# Designing a minibinder against a bacterial zinc-finger protein

The target is a bacterial transcription factor zinc-finger domain-containing protein.

Target sequence: MDNINKKQCRFCGEFIEANAGLCPVCKQSTAAGAILDLRRLPNCPICKIPIYPAKINIHSVYHCEECEGTAISKEVMMKLQPMEPKKFIRSQLAREHIRPPYFEPRDKPPFLICPFCMKKMKEIKFTNMTVDICEKCGAVWFDAGKEKHINEILGSYKLKRLKDNEGRRR

Starting binder sequence: SPEERQRRIERIIERLARILLEFFRAYEENPGIEAIRFAYIQMIRFIIAVIKEYAPGNRRLIRELERVLEEALQ

Co-folded model of the target and the binder:
Amino acid sequence: MDNINKKQCRFCGEFIEANAGLCPVCKQSTAAGAILDLRRLPNCPICKIPIYPAKINIHSVYHCEECEGTAISKEVMMKLQPMEPKKFIRSQLAREHIRPPYFEPRDKPPFLICPFCMKKMKEIKFTNMTVDICEKCGAVWFDAGKEKHINEILGSYKLKRLKDNEGRRR
Amino acid sequence: SPEERQRRIERIIERLARILLEFFRAYEENPGIEAIRFAYIQMIRFIIAVIKEYAPGNRRLIRELERVLEEALQ
């Protein structure tokens, strides 16, 4: 829900009060032109290293450079739109003979810690993949490549990494 | 041929229906997780849009999916 007194965090996509100095989710500055504060990066729930802002089309997410997993805030998840039916059908007809991807299950059932709110995430199983969802803040974690599998439904997108406090190209 | 293309599209719709069942299972097993409920609702809407565009004569299926959508929105 949009509100004239709210703004969107450019790093994680959360809607926040227009006068807030810091994003309550990812803790980055909300000022226009703010430079990424490396001391406030969330940690990858698998690799335990910092994860960095990136974009899926126009949507801001956090992406791990080591395992290539992606953390998506609840507000961004709620804004993802399905692919247009014609585009979807065209892509499916072009891929008719391609076997669906298989994602190996984890060797044992680890629980993941939400990179934003630090609470335990719940693992949700689909077909040949799992996703993790934070029951507290609603953030979703996708292991490497799983967001592409979901993309057949949610729309085409291009992941663009937004790295460091200088805004250098990716 | 047009008939073969239509058969291929109908198989795609059948795959979507199987995927919807997975979303329903996740929704049923995880009441109260808003992200899952939203994903299920969006999947229902998407399938309805596909059927209306590519198999509009399937009116019974459209009505059934619209009823399922109403239940999920409650």
């Amino acid at each position: 829900m949009d509100n004239i007194n709210k703004k969107q965090c450019r790093f994680c996509g959360e809607f926040i009060e227009a006068n807030a100095g810091l994003c309550p989710v990812c803790k980055q500055s909300t000022a226009a032109g703010a430079i990424l504060d490396l001391r406030r990066l969330p940690n990858c729930p698998i690799c335990k290293i910092p994860i960095y802002p990136a974009k899926i089309n126009i949507h801001s997410v956090y992406h791990c450079e080591e395992c290539e997993g992606t953390a998506i805030s609840k507000e961004v998840m709620m804004k993802l739109q399905p692919m247009e039916p014609k585009k979807f059908i065209r892509s499916q007809l072009a891929r008719e003979h391609i076997r669906p991807p298989y994602f190996e299950p984890r060797d044992k059932p680890p629980f993941l810690i939400c990179p934003f709110c630090m609470k335990k995430m719940k693992e949700i199983k689909f077909t040949n993949m799992t996703v993790d969802i934070c029951e507290k803040c609603g953030a979703v974690w996708f292991d490497a490549g799983k967001e592409k599998h979901i993309n057949e439904i949610l729309g085409s997108y291009k992941l663009k990494r937004l790295k460091d406090n200088e805004g250098r190209r990716r | 041929s047009p008939e073969e293309r239509q058969r291929r599209i109908e198989r795609i719709i059948e795959r979507l229906a199987r995927i919807l069942l997975e979303f329903f299972r996740a929704y049923e097993e995880n009441p109260g997780i808003e992200a899952i409920r939203f994903a299920y609702i969006q999947m229902i809407r998407f399938i309805i849009a596909v059927i209306k565009e590519y198999a509009p004569g399937n009116r019974r299926l459209i009505r059934e999916l619209e009823r399922v959508l109403e239940e999920a929105l409650q």

All structures here are predicted, and every effect on binding is calculated from them rather than measured.

## Candidate 1

The binder mutations F23→I/E34→Q/M43→L/Y54→Q are strongly disfavored by the calculation. In the starting binder, F23 rests on target F126, E34 forms a salt bridge with target K74, M43 touches target I153, and Y54 covers target P85, K86 and I89. The mutations remove aromatic rings and a charge together, and no reliable bound structure emerges, so the blame cannot be assigned.

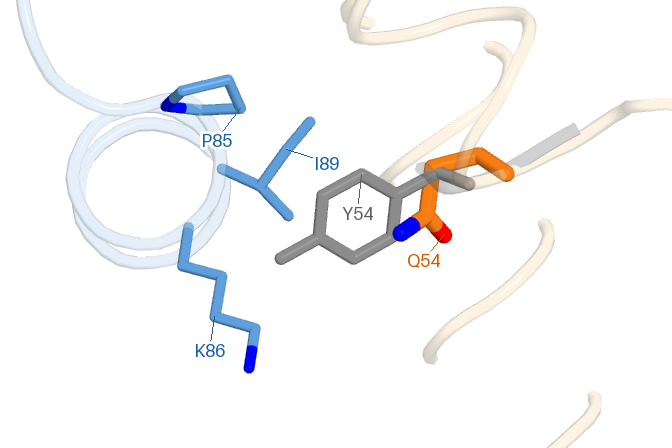
Y54→Q near target P85, K86 and I89, with the variant laid onto the earlier pose (old side chain gray, new orange, target residues blue). The close-ups each come from a single predicted structure, whose polar contacts are dashed; the text follows the consensus of the predictions, so the two can differ.

## Candidate 2

R8→E/R15→S/F46→Y/E53→A is predicted to diminish binding sharply. Originally, binder R8 hydrogen-bonds to the backbone of target L93, R15 grazes target Q92, F46 sits against target P82 and F88, and E53 pairs with target K86. Reversing one charge, deleting others and adding a hydroxyl beside nonpolar residues could each be costly, but the placement is too uncertain to tell.

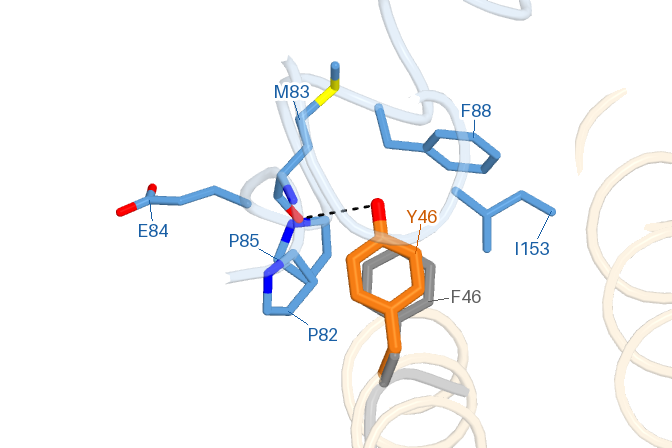
F46→Y near target P82, P85, F88 and I153.

## Candidate 3

With I36→Y alone, computed binding goes down steeply. In helix 2, the isoleucine lies against target I124 and I133; tyrosine keeps these and reaches target F126. However, binder E34 loses its salt bridge to target K74, and binder E22 its hydrogen bond to the target T127 backbone. The larger ring probably disturbs the surrounding fit.

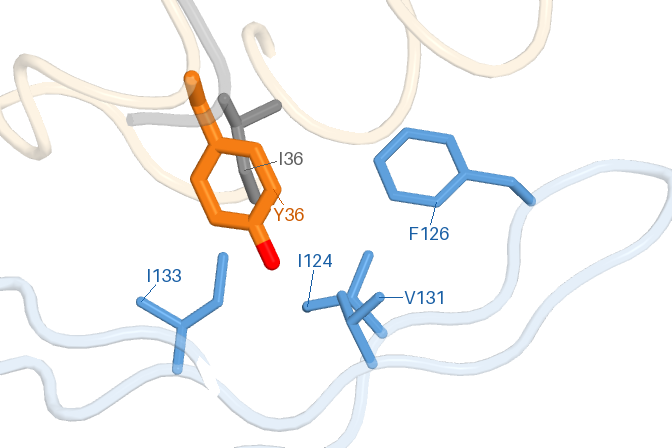
I36→Y among target I124, F126, V131 and I133.

## Candidate 4

R15→L leaves predicted binding about level. In helix 1, the arginine only brushes target Q92, whereas leucine meets target R99 and P100. Elsewhere contacts are traded: binder I12 gains target I98, for example, while binder I9 leaves target I89. The starting design remains the running best.

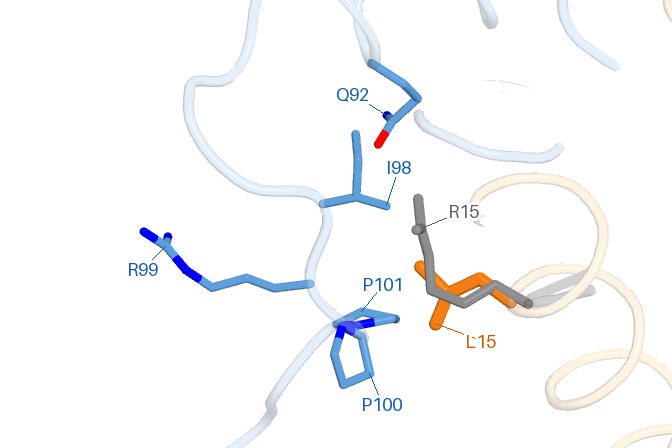
R15→L near target Q92, R99 and P100.

## Candidate 5

R8→K/L16→F/F23→L/A49→N comes out far behind in the prediction. It alters binder R8's hydrogen bond to target L93, L16's contact with target F88, F23's with target F126, and A49's glancing approach to target P85. Several of these swaps look conservative, yet the model cannot settle on a binding arrangement, and no individual cause can be identified.

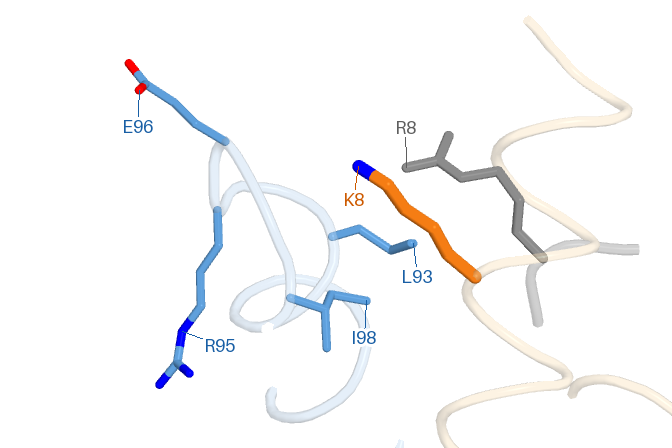
R8→K near target L93, R95, E96 and I98.

## Candidate 6

L16→I is expected to reduce affinity greatly. The leucine, in helix 1, leans on target F88, and with isoleucine the binder has no dependable placement. The two are isomers, so shape is the likely issue: isoleucine branches next to the backbone, which may suit both the helix and this contact less well.

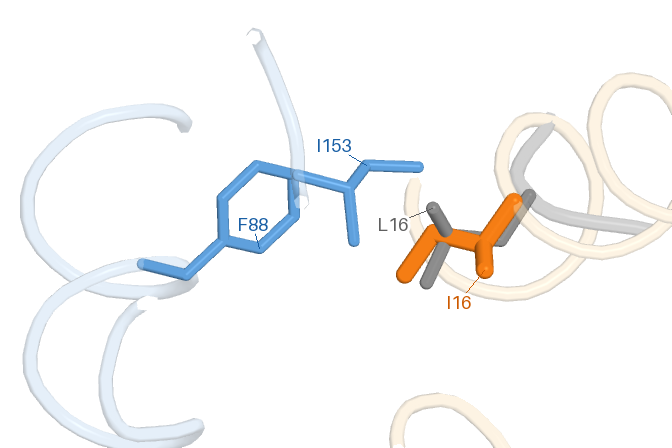
L16→I beside target F88 and I153.

## Candidate 7

The calculation disfavors I12→V. Binder I12 nestles among target F88, I89, Q92 and L93, and the shorter valine no longer reaches L93. That lost hydrophobic contact plausibly explains the decline, which a new contact between binder E22 and target F126 does not offset.

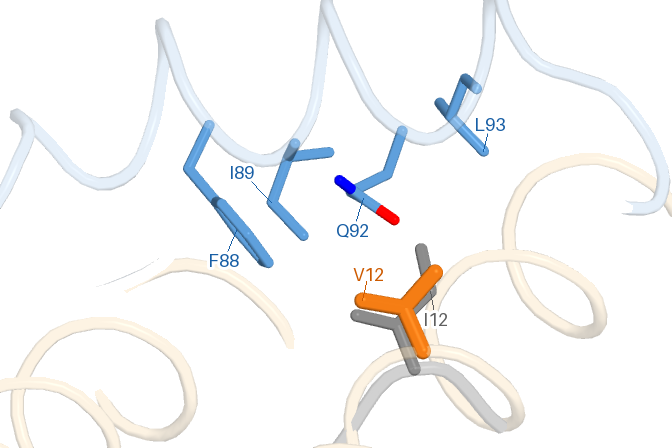
I12→V among target F88, I89, Q92 and L93.

## Candidate 8

A39→M is predicted to boost binding. The alanine in helix 2 has no consistent partner, while methionine extends to target M77; binder E22 also picks up target F126. A long, flexible, nonpolar side chain seems to fill space that alanine leaves empty. This candidate becomes the running best.

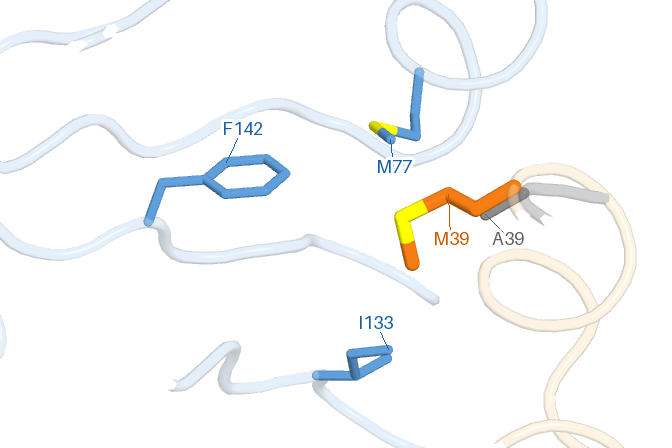
A39→M near target M77, I133 and F142.

## Candidate 9

I19→E/A35→V/I36→V/Y54→F comes out ahead in the prediction. Binder position 19, lacking a stable contact in the running best, now touches target T127. Position 35 exchanges target I133 for K74, M77 and G138, while position 36 shifts from target I124 and I133 to F126. Binder F54 retains tyrosine's contacts with target P85, K86 and I89.

Binder M39 also gains target F126, although binder E22 loses that contact and its hydrogen bonds to target T127. Better packing along helix 2 may outweigh those losses, but the credit belongs to the set. All four mutations join M39 in the running best.

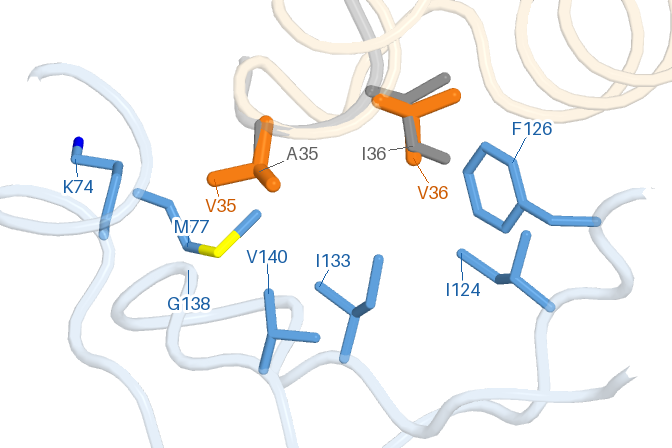
A35→V/I36→V near target K74, M77, F126, I133 and G138.

## Candidate 10

Computed binding barely moves with P2→A/R15→N/E22→G/F23→Y. Binder position 2 stays clear of the target, and N15 gives up arginine's hydrogen bond to target Q92. G22 replaces glutamate's packing on target T127 with a backbone hydrogen bond, while Y23 keeps target F126 but loses T127. New contacts from binder R8 and R11 to target I98 may compensate. The running best is unchanged.

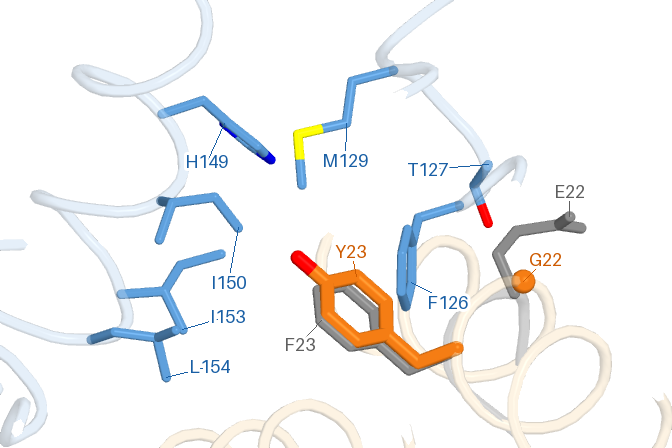
F23→Y/E22→G near target F126, T127 and I153.

## Candidate 11

R15→N on its own is neither favored nor disfavored by the calculation. The hydrogen bond to target Q92 disappears and asparagine merely skims target I98, while binder R8 gains a hydrogen bond to the target R95 backbone. Together with the leucine result, this suggests that position 15 contributes little. R15 stays.

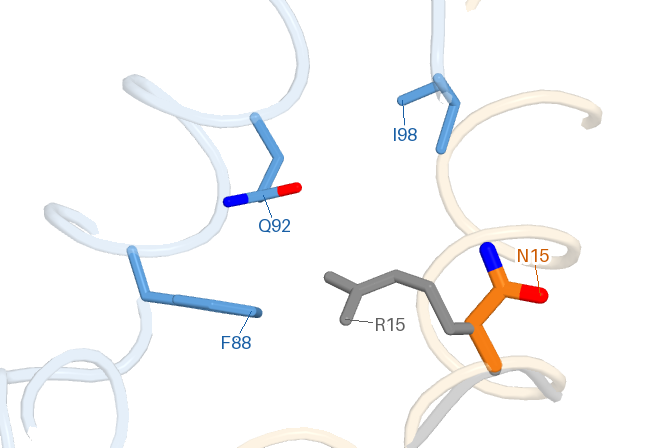
R15→N near target F88, Q92 and I98.

## Candidate 12

Computed binding goes down with F54→L. Phenylalanine spans target P85, K86 and I89, but leucine reaches only I89. Helix 2 gains contacts elsewhere, yet in helix 1, binder R5 and R8 lose their packing on target L93, and binder I9 on target I89. A broad ring, whether tyrosine or phenylalanine, appears to seat this end of the interface better.

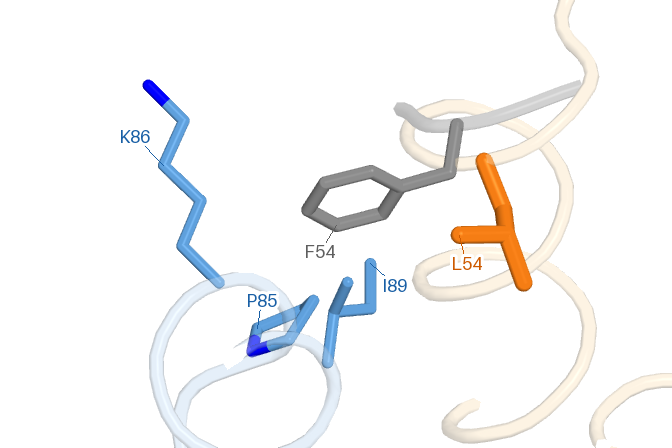
F54→L beside target P85, K86 and I89.

## Candidate 13

F23→Y alone is expected to leave affinity much the same. The ring stays on target F126, although it loses target T127 and binder M39 loses target L154. The added hydroxyl seems to be tolerated without benefit, and F23 is retained.

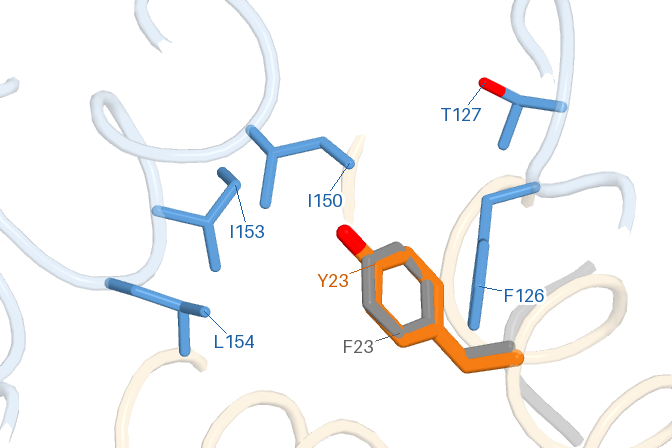
F23→Y near target F126, T127 and L154.

## Candidate 14

P2→E/E19→I/V35→F/V36→I is predicted to diminish binding. Binder position 2 still contacts nothing consistently, and I19 loses target T127. F35 keeps target M77 but trades K74 and G138 for I133 and V140, while I36 adds target I124 and I133 to F126. Meanwhile, binder M39 loses target M77. Crowding by the larger side chains is one possibility, though the mutations are not separated.

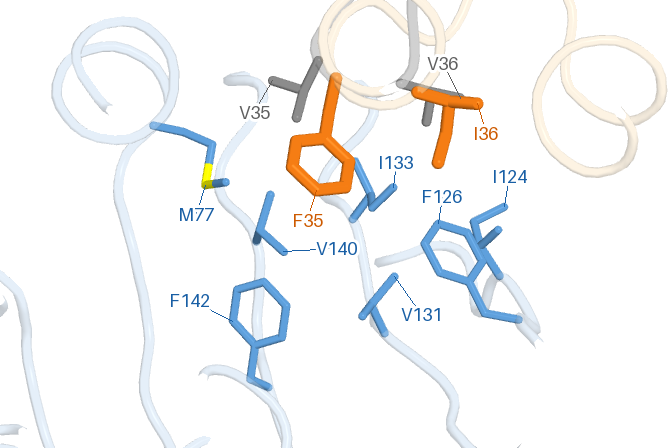
V35→F/V36→I among target M77, I124, F126, I133 and V140.

## Candidate 15

E22→G comes out roughly even in the prediction. Glutamate's packing on target T127 gives way to a hydrogen bond from the binder backbone, and binder E19 gains hydrogen bonds to target T127 and H149. These may balance the lost side chain and glycine's poor helix propensity. The mutation is not carried forward.

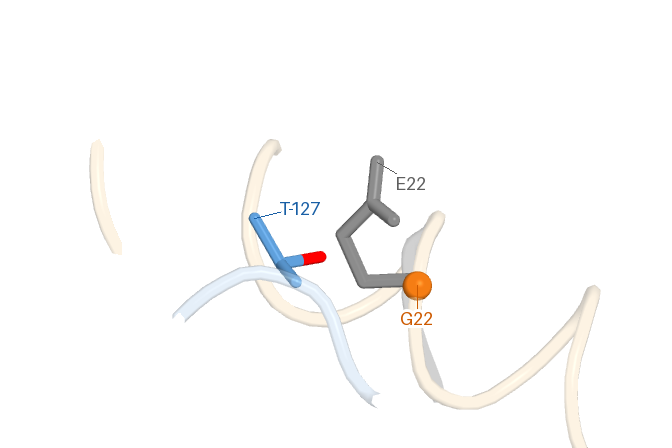
E22→G beside target T127.

## Candidate 16

F38→Y makes no clear difference to computed binding. This helix 2 ring keeps its contacts with target M77 and M78, and tyrosine adds hydrogen bonds to the backbone of target M78 and L80. The contacts do not explain the lack of gain, though such bonds must repay the cost of displacing water. F38 stays.

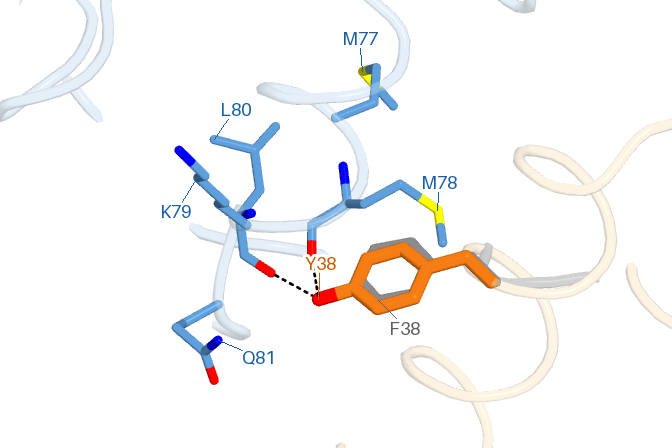
F38→Y near target M77, M78 and L80.

## The final design

The best design overall is candidate 9, carrying I19→E/A35→V/I36→V/A39→M/Y54→F. It comes out far ahead of the starting binder in the prediction, with a confidently modelled interface.

Final binder sequence: SPEERQRRIERIIERLARELLEFFRAYEENPGIEVVRFMYIQMIRFIIAVIKEFAPGNRRLIRELERVLEEALQ

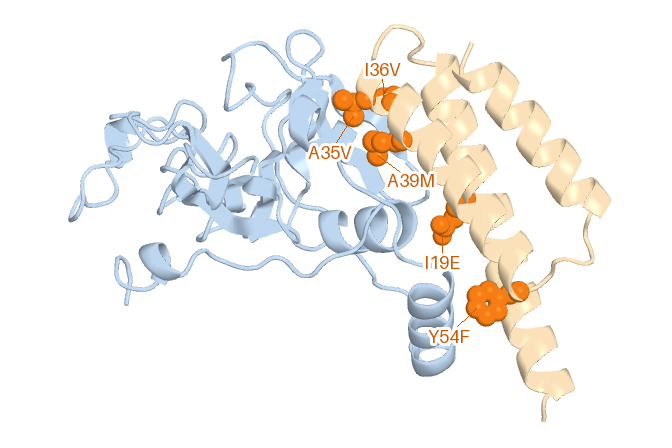
The final complex, with the target pale blue, the binder pale orange and side chains that differ from the start as orange spheres.

## What this target wants

The predictions favor closely fitted hydrophobic side chains. On the target surface running from P82 to L93, they prefer binder isoleucine at 12, leucine at 16 and an aromatic ring at 54, with I9, F46 and V50 completing the modelled packing. Toward target M77, M78 and F126, they favor methionine at binder position 39 and accept phenylalanine or tyrosine at 23 and 38. Valines at 35 and 36 and glutamate at 19 are supported only as part of a group.

The modelled interface also has salt bridges from binder R8, E34 and E53 to target E96, K74 and K86, respectively. Keeping them is prudent, although none is tested alone. Binder positions 15 and 22 appear more forgiving.

The calculations argue against shortening binder position 12, isoleucine at 16, tyrosine at 36 and leucine at 54. Extra contacts or hydrogen bonds do not reliably raise predicted affinity; the favored side chain seems to be one that fills available space while preserving the fit around it.